The starting design is a 124-residue nanobody (VHH) modelled against an HMA domain-containing protein from Lactobacillales. The target sequence may be just one domain of that protein.

Target: MQKILAEVKDMYCYHCEEDIVEALEKIDGVLLAGADFKHNRLVLAYDEKRFSKTQLSDIVTSVGFTVTRVLEKP

Starting design: QVQLVESGGGSVQAGGSLRLSCAASGSISSFSIMAWFRQAPGKGREGVAVIRGSTHYADAVKGRFTISQDNAKNTLYLQMNSLKPEDTAMYYCAASEFYVRKGYIYSEEAYDYWGQGTQVTVSS

Predicted starting complex, target first:
């Protein structure tokens, strides 16, 4: 299991947090998702056997958001 | 950046009460979720009580423990009543700035900020 923190754009309201997390958790290989609309951030715990770090942007795009950069873990 | 420091642990006889405090070095209003976890010797760390708008409790402590927070004092509390020897553990304060779904609020992976812990020992 790997965990990654990313900055995303177009997360304009607090309701977007629930929507993006629900959508991400339906994706096979995503184990836990968290969202923080105030800072446009997303955290994913994922199975690295199912997808790689470089596929993160595509996964986030598939649920309607764009990764602007990968951040250092807090 | 944000530091969490627990206090209020100690030794007490079964049936007694303790109140744990978790002081934050920054504003706790920025956290989406705060929680108390505990770890008994030789066991994994388990979630005990969570505040995420509403309060949530593990079955083993429901009705006996109460989680609360005071935003003005930047402090999270755990009121522990009717203590049992099975409650003996190191208790940890945890927090996250991220929204997570209810099914994950007892998972260590949902939390990024952790205190060093405070020991609670309950004797028979």
């Amino acid at each position: 299991m790997q965990k990654i923190l990313a900055e995303v754009k177009d997360m304009y309201c607090y309701h977007c947090e629930e929507d993006i997390v629900e959508a991400l958790e339906k994706i096979d290989g995503v184990l836990l998702a968290g969202a923080d609309f105030k800072h446009n951030r997303l955290v994913l715990a994922y199975d690295e056997k199912r997808f790689s770090k470089t596929q993160l942007s595509d996964i986030v795009t598939s649920v309607g958001f764009t990764v602007t950069r990968v951040l250092e873990k807090p | 950046q944000v530091q969490l420091v627990e206090s209020g642990g100690g030794s007490v006889q079964a049936g007694g009460s303790l109140r744990l405090s978790c002081a934050a070095s920054g504003s706790i209003s920025s956290f989406s979720i705060m929680a108390w976890f505990r770890q008994a010797p030789g066991k994994g760390r388990e979630g005990v009580a969570v505040i995420r708008g509403s309060t949530h409790y593990a079955d083993a402590v429901k009705g006996r423990f109460t989680i609360s927070q005071d935003n003005a004092k930047n402090t999270l509390y755990l009121q522990m009543n009717s203590l049992k020897p099975e409650d003996t553990a190191m208790y940890y304060c945890a927090a996250s700035e991220f929204y997570v779904r209810k099914g994950y609020i007892y998972s260590e992976e949902a939390y990024d900020y952790w205190g060093q812990g405070t020991q609670v020992t309950v004797s028979s």

Numbering runs sequentially along each chain and follows no antibody scheme. All structures and outcomes here are computed predictions, with no measured affinities behind them.

The nanobody sits on the target through CDR3. Its F98 lies on the target's strands, while Y99 rests against a helix and makes a backbone hydrogen bond to target A35. Binder Y104 touches target E25, L31 and L32, and E109 meets the target's N-terminus. Salt bridges join binder E97, R101 and D112 to target R41, E25 and K3, respectively, though E97 also lies near the like charge of target D36.

## Mutant 1: positions 101 and 111

The mutations are R to I at position 101 and Y to F at position 111, both in CDR3. R101 lies against target V21, E22 and E25, forming a salt bridge with the last, while Y111 only grazes target K3. The mutant scores below the starting design and has no reliable pose. Losing a positive charge beside an acidic helix is the likelier cause, though neither mutation is tried alone.

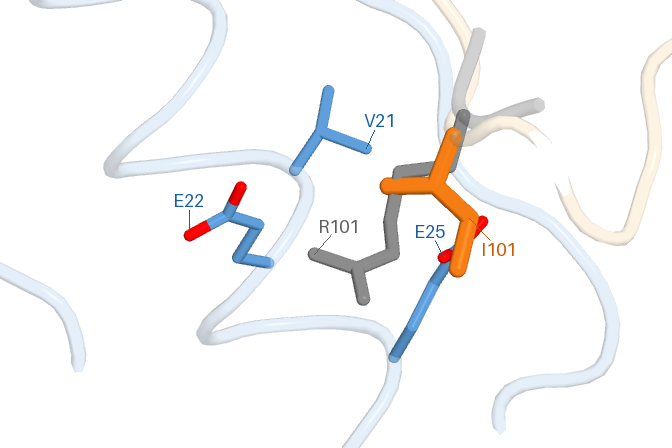
R to I at position 101 near target V21, E22 and E25, with the old side chain gray, the new one orange and target residues blue. Each close-up shows one of several predicted models, with close polar atoms joined by dashes; only those that persist from model to model count as bonds in the text.

## Mutant 2: position 32

S to R at position 32 replaces a CDR1 serine that has no lasting contact with the target. This scores far above the starting design and becomes the best design so far. R32 forms a salt bridge with target E17, and binder E97 no longer sits close to target D36. The long, positive side chain appears to give the nanobody a foothold outside CDR3.

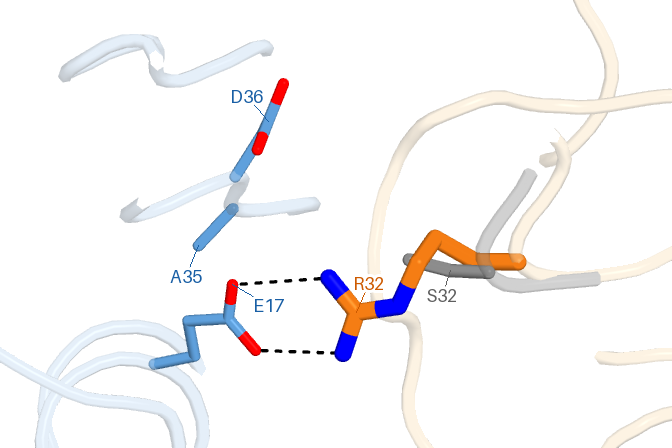
S to R at position 32, with target E17, A35 and D36.

## Mutant 3: position 32

R to Y at position 32 changes the residue now paired with target E17. The result scores below the best design so far. Y32 touches E17 and hydrogen bonds to it, but a neutral hydroxyl is probably a poor substitute for an opposite charge.

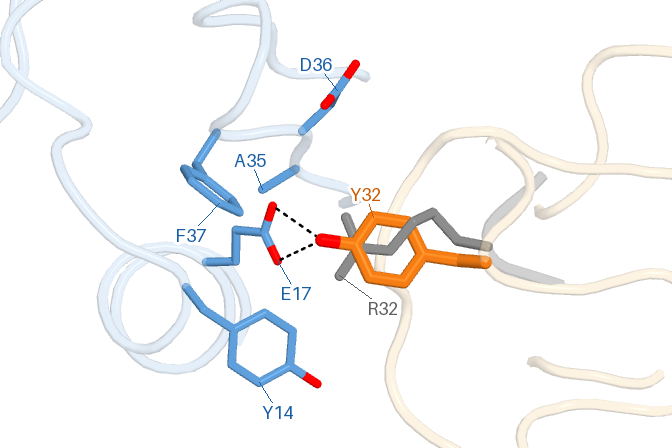
R to Y at position 32, with target Y14, E17, A35, D36 and F37.

## Mutant 4: positions 110 and 111

A to M at position 110 comes with Y to W at position 111. The old residues only brush target L32 and K3, respectively. Together they score far below the best design so far. M110 gains contact with target L32, G34 and V43, while W111 skims target K73. However, binder D112 loses its salt bridge to target K3, and E97 is back near target D36. The added bulk may push the loop out of its favored position.

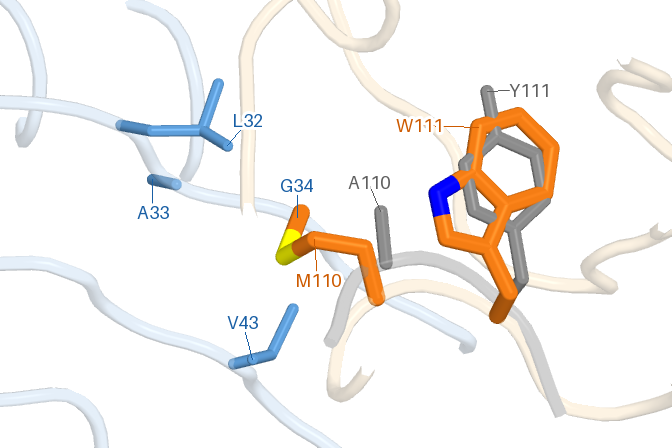
A to M at position 110 and Y to W at position 111, with target L32, A33, G34 and V43 and the old binder laid onto the new pose.

## Mutant 5: positions 99 and 100

This mutant has Y to E at position 99 and V to L at position 100. Y99 rests on target E17, E18 and V21, and V100 lightly touches target L32, A33 and G34. It scores far below the best design so far, with no dependable placement on the target. A glutamate beside two target glutamates would be expected to repel them, although the larger leucine may contribute.

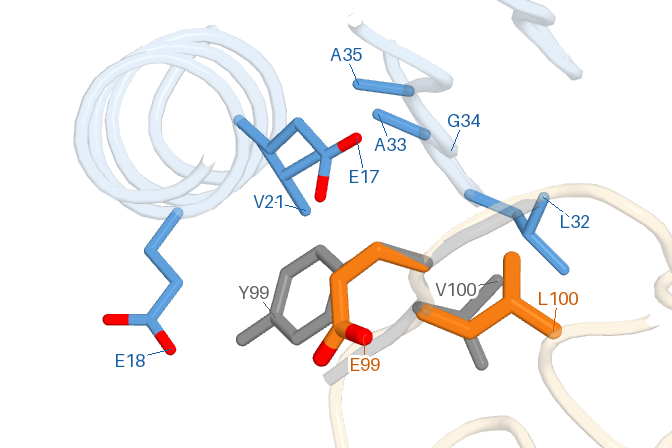
Y to E at position 99 and V to L at position 100, with target E17, E18, V21 and L32 to A35.

## Mutant 6: positions 98 and 109

F to Y at position 98 is paired with E to V at position 109. F98 covers target L5, G34 to D36 and R41 to V43. E109 touches target M1 and makes a backbone hydrogen bond to K3. The mutant scores level with the best design so far and is not kept. Y98 preserves nearly all the ring's contacts, and V109 keeps the backbone bond while adding target L32. Both seem tolerated, even though binder E97 loses its salt bridge to target R41.

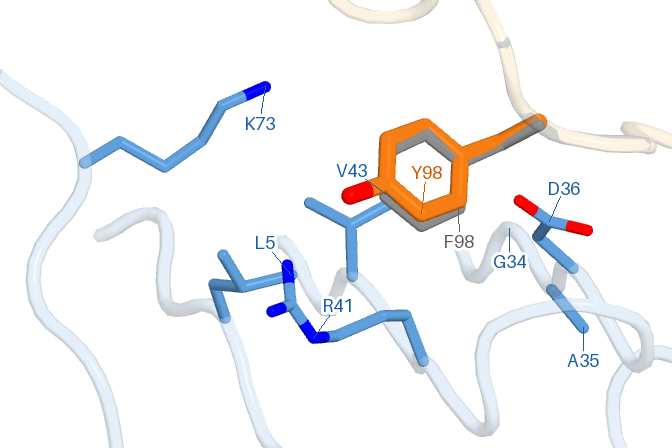
F to Y at position 98, with target L5, G34 to D36, R41, V43 and K73.

## Mutant 7: positions 98 and 112

F to K at position 98 removes the ring from the target's strands, and D to Y at position 112 removes the partner of target K3. The pair scores far below the best design so far, and the pose becomes uncertain. A flexible, charged lysine is probably ill suited to the flat ring's site, but the lost salt bridge could matter too.

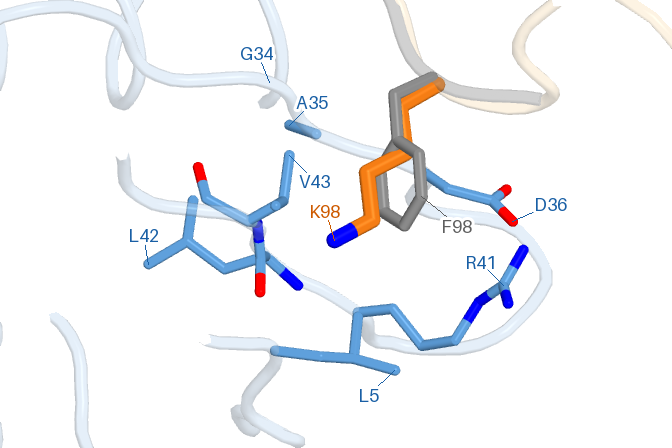
F to K at position 98, laid onto the earlier design's pose, with target L5, G34 to D36 and R41 to V43.

## Mutant 8: positions 101 and 111

Here R to Y at position 101 joins Y to W at position 111. R101 touches target V21 and E22 and pairs with E25, while Y111 is scarcely in contact with target K3. This mutant scores far below the best design so far, without a trustworthy pose. As in mutant 1, the charge facing E25 is gone, but both mutants also alter position 111, so the cause remains open.

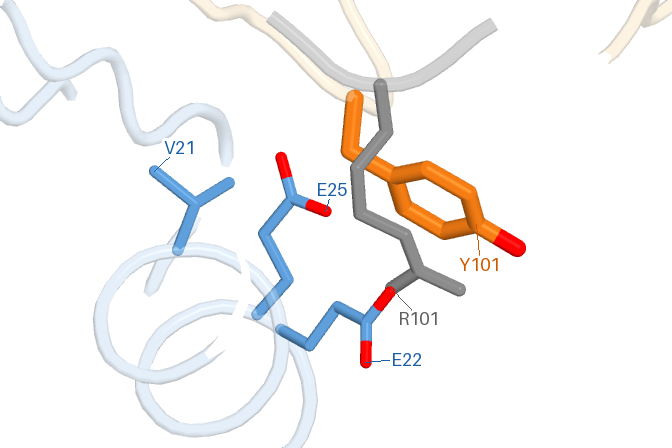
R to Y at position 101, with target V21, E22 and E25.

## Mutant 9: positions 107 and 112

The mutations are S to F at position 107, which has no steady target contact, and D to E at position 112, which pairs with target K3. The mutant scores above the best design so far, and both mutations carry forward. F107 lies on target M1, L31 and L32, and the longer E112 pairs with target R41 instead. Binder V100 settles onto target L32, while E97 gains a hydrogen bond to target H39 but again nears D36. Covering the hydrophobic patch and switching the salt bridge are both plausible sources of the gain.

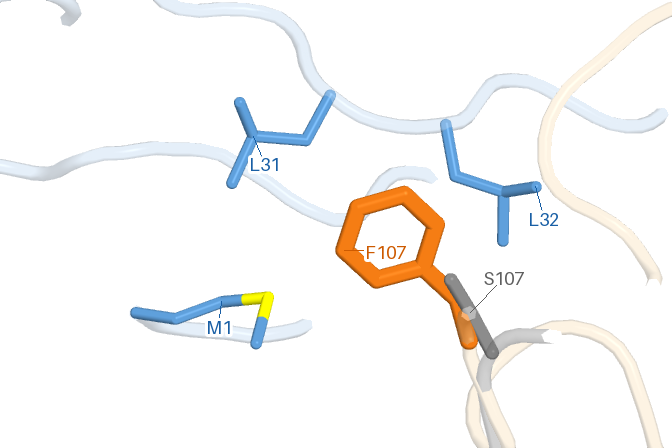
S to F at position 107, with target M1, L31 and L32 and the old binder laid onto the new pose.

## Mutant 10: positions 98 and 107

F to Y at position 98, on the target's strands, is combined with F to I at position 107, on target M1, L31 and L32. The mutant scores about even with the best design so far, which stays. Y98 keeps all of the phenylalanine's contacts, whereas I107 only grazes target L32. This suggests that either ring serves at 98, and that full coverage by 107 is not essential.

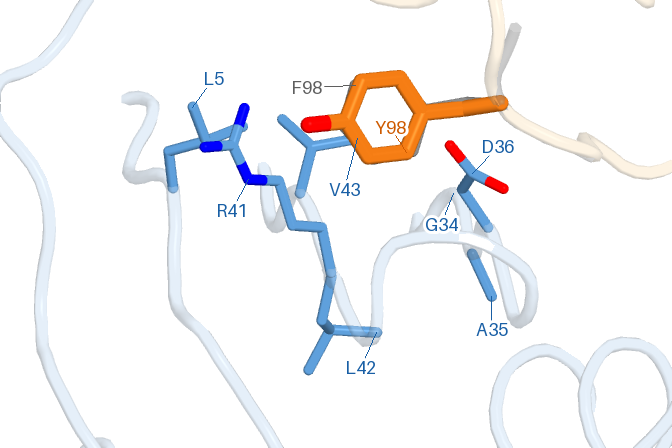
F to Y at position 98, with target L5, G34 to D36 and R41 to V43.

## Mutant 11: positions 99 and 107

Y to R at position 99 changes the ring on target E17, E18 and V21, and F to Y at position 107 changes the one on target M1, L31 and L32. The combination scores below the best design so far. R99 keeps the backbone bond to target A35 and forms a salt bridge with E18, but leaves V21. Y107 loses target M1, and binder R32 comes off target Y14. The new charge pair may not repay the lost packing.

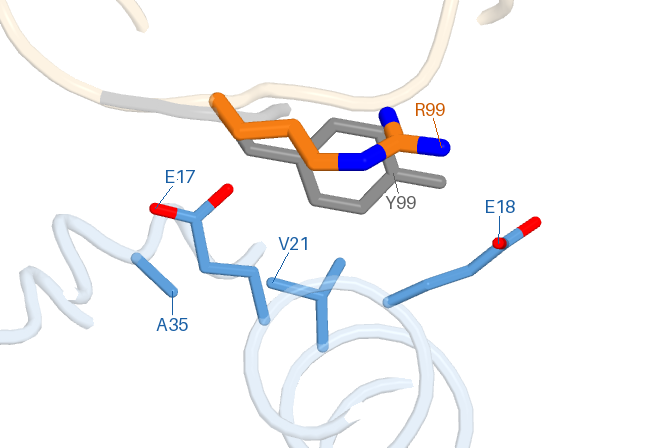
Y to R at position 99, with target E17, E18, V21 and A35.

## Mutant 12: position 32

R to G at position 32 removes a side chain that now touches target Y14 as well as pairing with E17. It scores below the best design so far. G32 makes no lasting contact. With serine, tyrosine and glycine all trailing arginine, the salt bridge looks like the valuable feature.

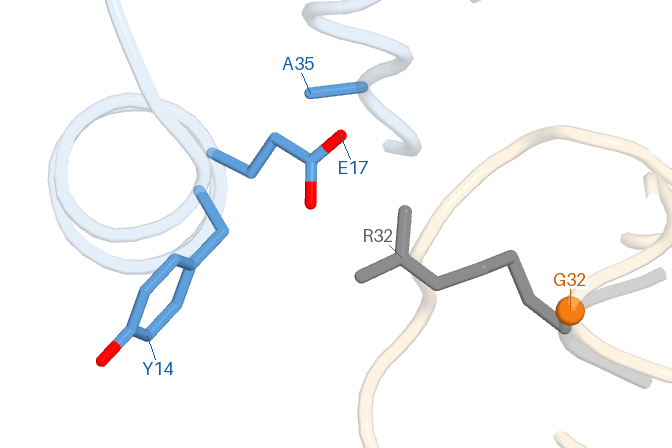
R to G at position 32, with target Y14, E17 and A35.

## Mutant 13: position 99

Y to G at position 99 takes the ring off target E17, E18 and V21. On its own, this mutation scores below the best design so far. The backbone hydrogen bond to target A35 survives, so the cost probably comes from lost packing, perhaps along with a more flexible loop.

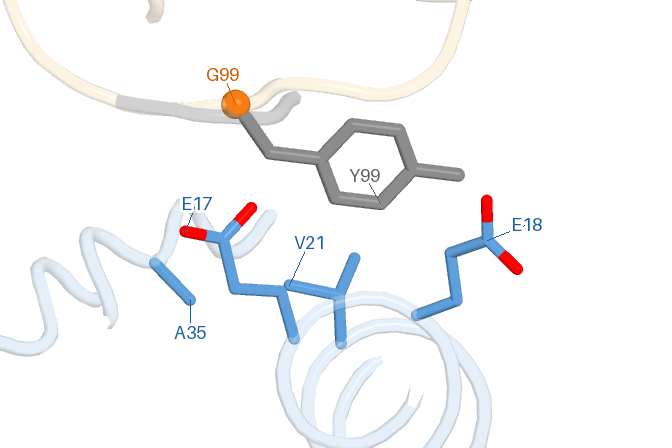
Y to G at position 99, with target E17, E18, V21 and A35.

## Mutant 14: positions 98 and 99

F to V at position 98 and Y to R at position 99 replace the neighboring rings on the target's strands and helix. The mutant scores far below the best design so far, and no convincing pose emerges. Since R99 holds a pose in mutant 11, suspicion falls on the small valine, or on losing both rings at once.

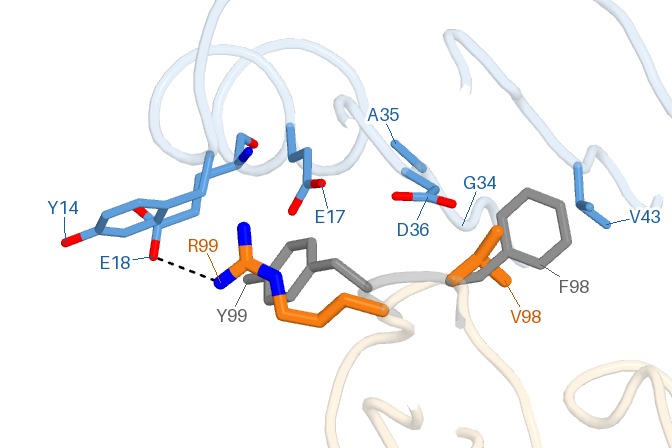
F to V at position 98 and Y to R at position 99, with target Y14, E17, E18, G34 to D36 and V43.

## Mutant 15: positions 99 and 107

Y to R at position 99, against the target's helix, now comes with F to L at position 107, on target M1, L31 and L32. The result scores below the best design so far. R99 again pairs with target E18 and misses V21, while L107 touches only target L32. Arginine at 99 is the shared feature with mutant 11 and a likely cause, though it is never isolated.

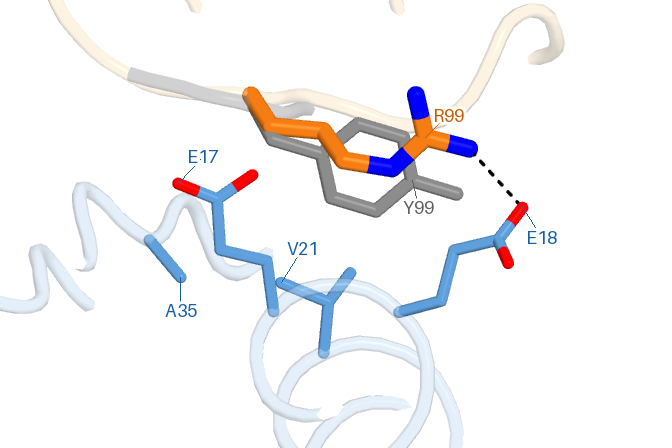
Y to R at position 99, shown with target E17, E18, V21 and A35.

## Mutant 16: positions 97 and 104

E to H at position 97 is paired with Y to F at position 104. E97 hydrogen bonds to target H39 but sits near the acidic D36, and Y104 by now has no steady contact. Scoring above the best design so far, this mutant takes its place with both mutations. H97 rests against target H39, and F104 stays off the target. Relief of the repulsion from D36 is the likeliest explanation, but an indirect effect of F104 cannot be excluded.

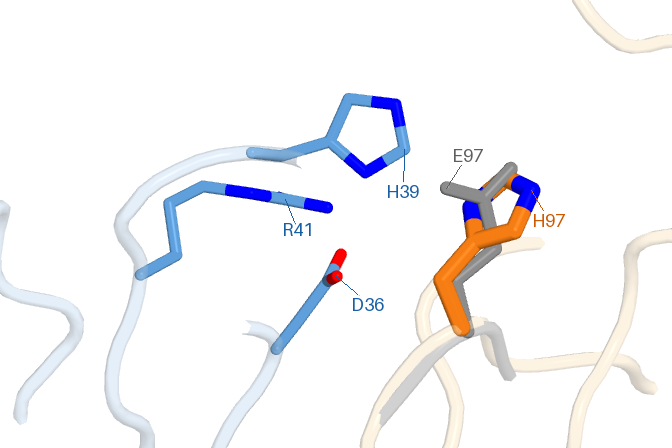
E to H at position 97, with target D36, H39 and R41.

## Mutant 17: positions 54 and 102

S to G at position 54 changes a CDR2 residue with no regular target contact, and K to L at position 102 changes one lying against target E25. The mutant scores on a par with the best design so far and is not kept. G54 makes no contact either, and L102 still touches E25. The lysine forms no salt bridge there, which may be why its charge seems dispensable.

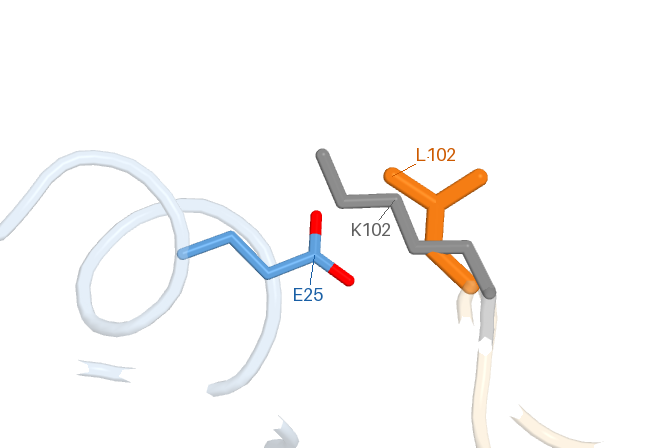
K to L at position 102, with target E25.

## Mutant 18: positions 102 and 109

The mutations are K to R at position 102, beside target E25, and E to H at position 109, which now rests on target K3 and A45. They score below the best design so far. R102 loses steady contact, and H109 shifts to target M1 with a backbone bond to K3. Binder V100 and A110 leave target L32 and F107 leaves M1, while F104 moves onto target E25 and L32. This looser fit around the hydrophobic patch may explain the drop, but it cannot be assigned to either mutation.

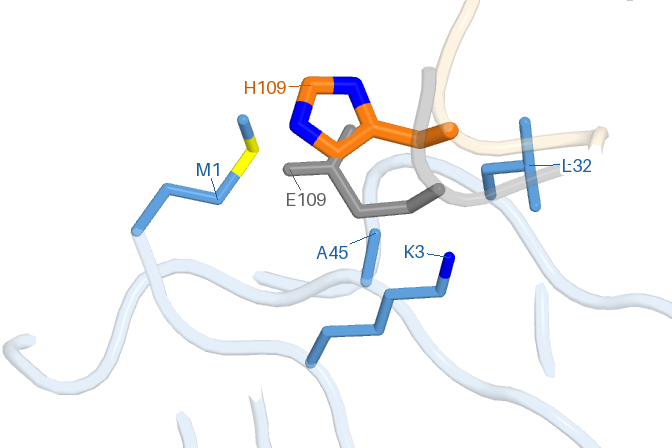
E to H at position 109, with target M1, K3, L32 and A45.

## Mutant 19: position 102

K to L at position 102, next to target E25, is now made alone. It scores about the same as the best design so far, which remains in place. L102 only brushes target E25 and L32, suggesting that the lysine's contact contributes little.

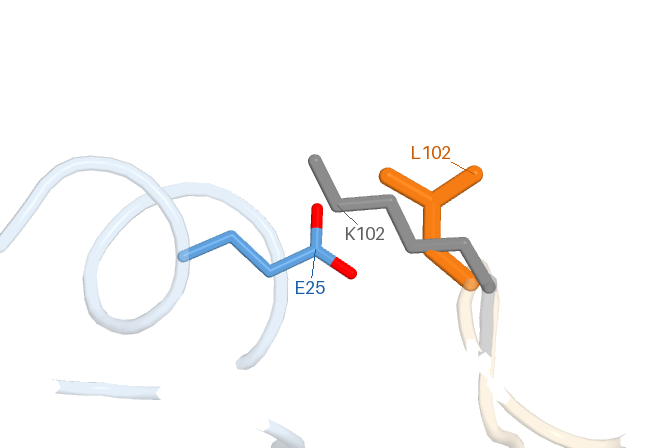
K to L at position 102, shown beside target E25.

## The final design and what the target favors

The best design overall is mutant 16, which scores far above the start and has a confidently predicted interface. It carries S to R at position 32, E to H at position 97, Y to F at position 104, S to F at position 107 and D to E at position 112.

Final design: QVQLVESGGGSVQAGGSLRLSCAASGSISSFRIMAWFRQAPGKGREGVAVIRGSTHYADAVKGRFTISQDNAKNTLYLQMNSLKPEDTAMYYCAASHFYVRKGFIYFEEAYEYWGQGTQVTVSS

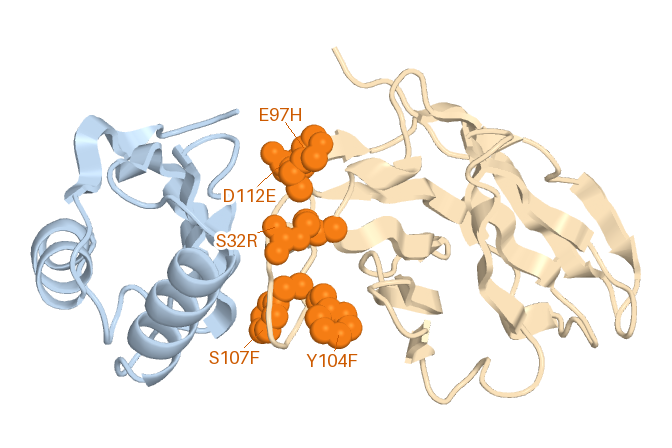
The whole final complex, with the target pale blue, the binder pale orange and the side chains that differ from the start as orange spheres.

The predictions favor two aromatic residues at the center of the interface: F or Y at binder position 98 on the target's strands, and Y at 99 against the helix, with its backbone bonded to target A35. They also favor arginines facing the acidic helix. The evidence is clearest for R32 with target E17, and comes only from paired mutations for R101 with target E25.

At the edges, the favored design places H97 beside target H39, pairs E112 with target R41, and covers the patch around target L32 with V100, F107 and A110. Position 107 appears to accept isoleucine, and 102 accepts leucine.

The predictions argue against small or charged residues at 98 and 99, loss of either arginine, and added bulk at 110 and 111 together. Acidic side chains near target E17, E18 or D36 also look unfavorable. An extra contact or salt bridge does not by itself improve predicted binding when it displaces interactions that already fit.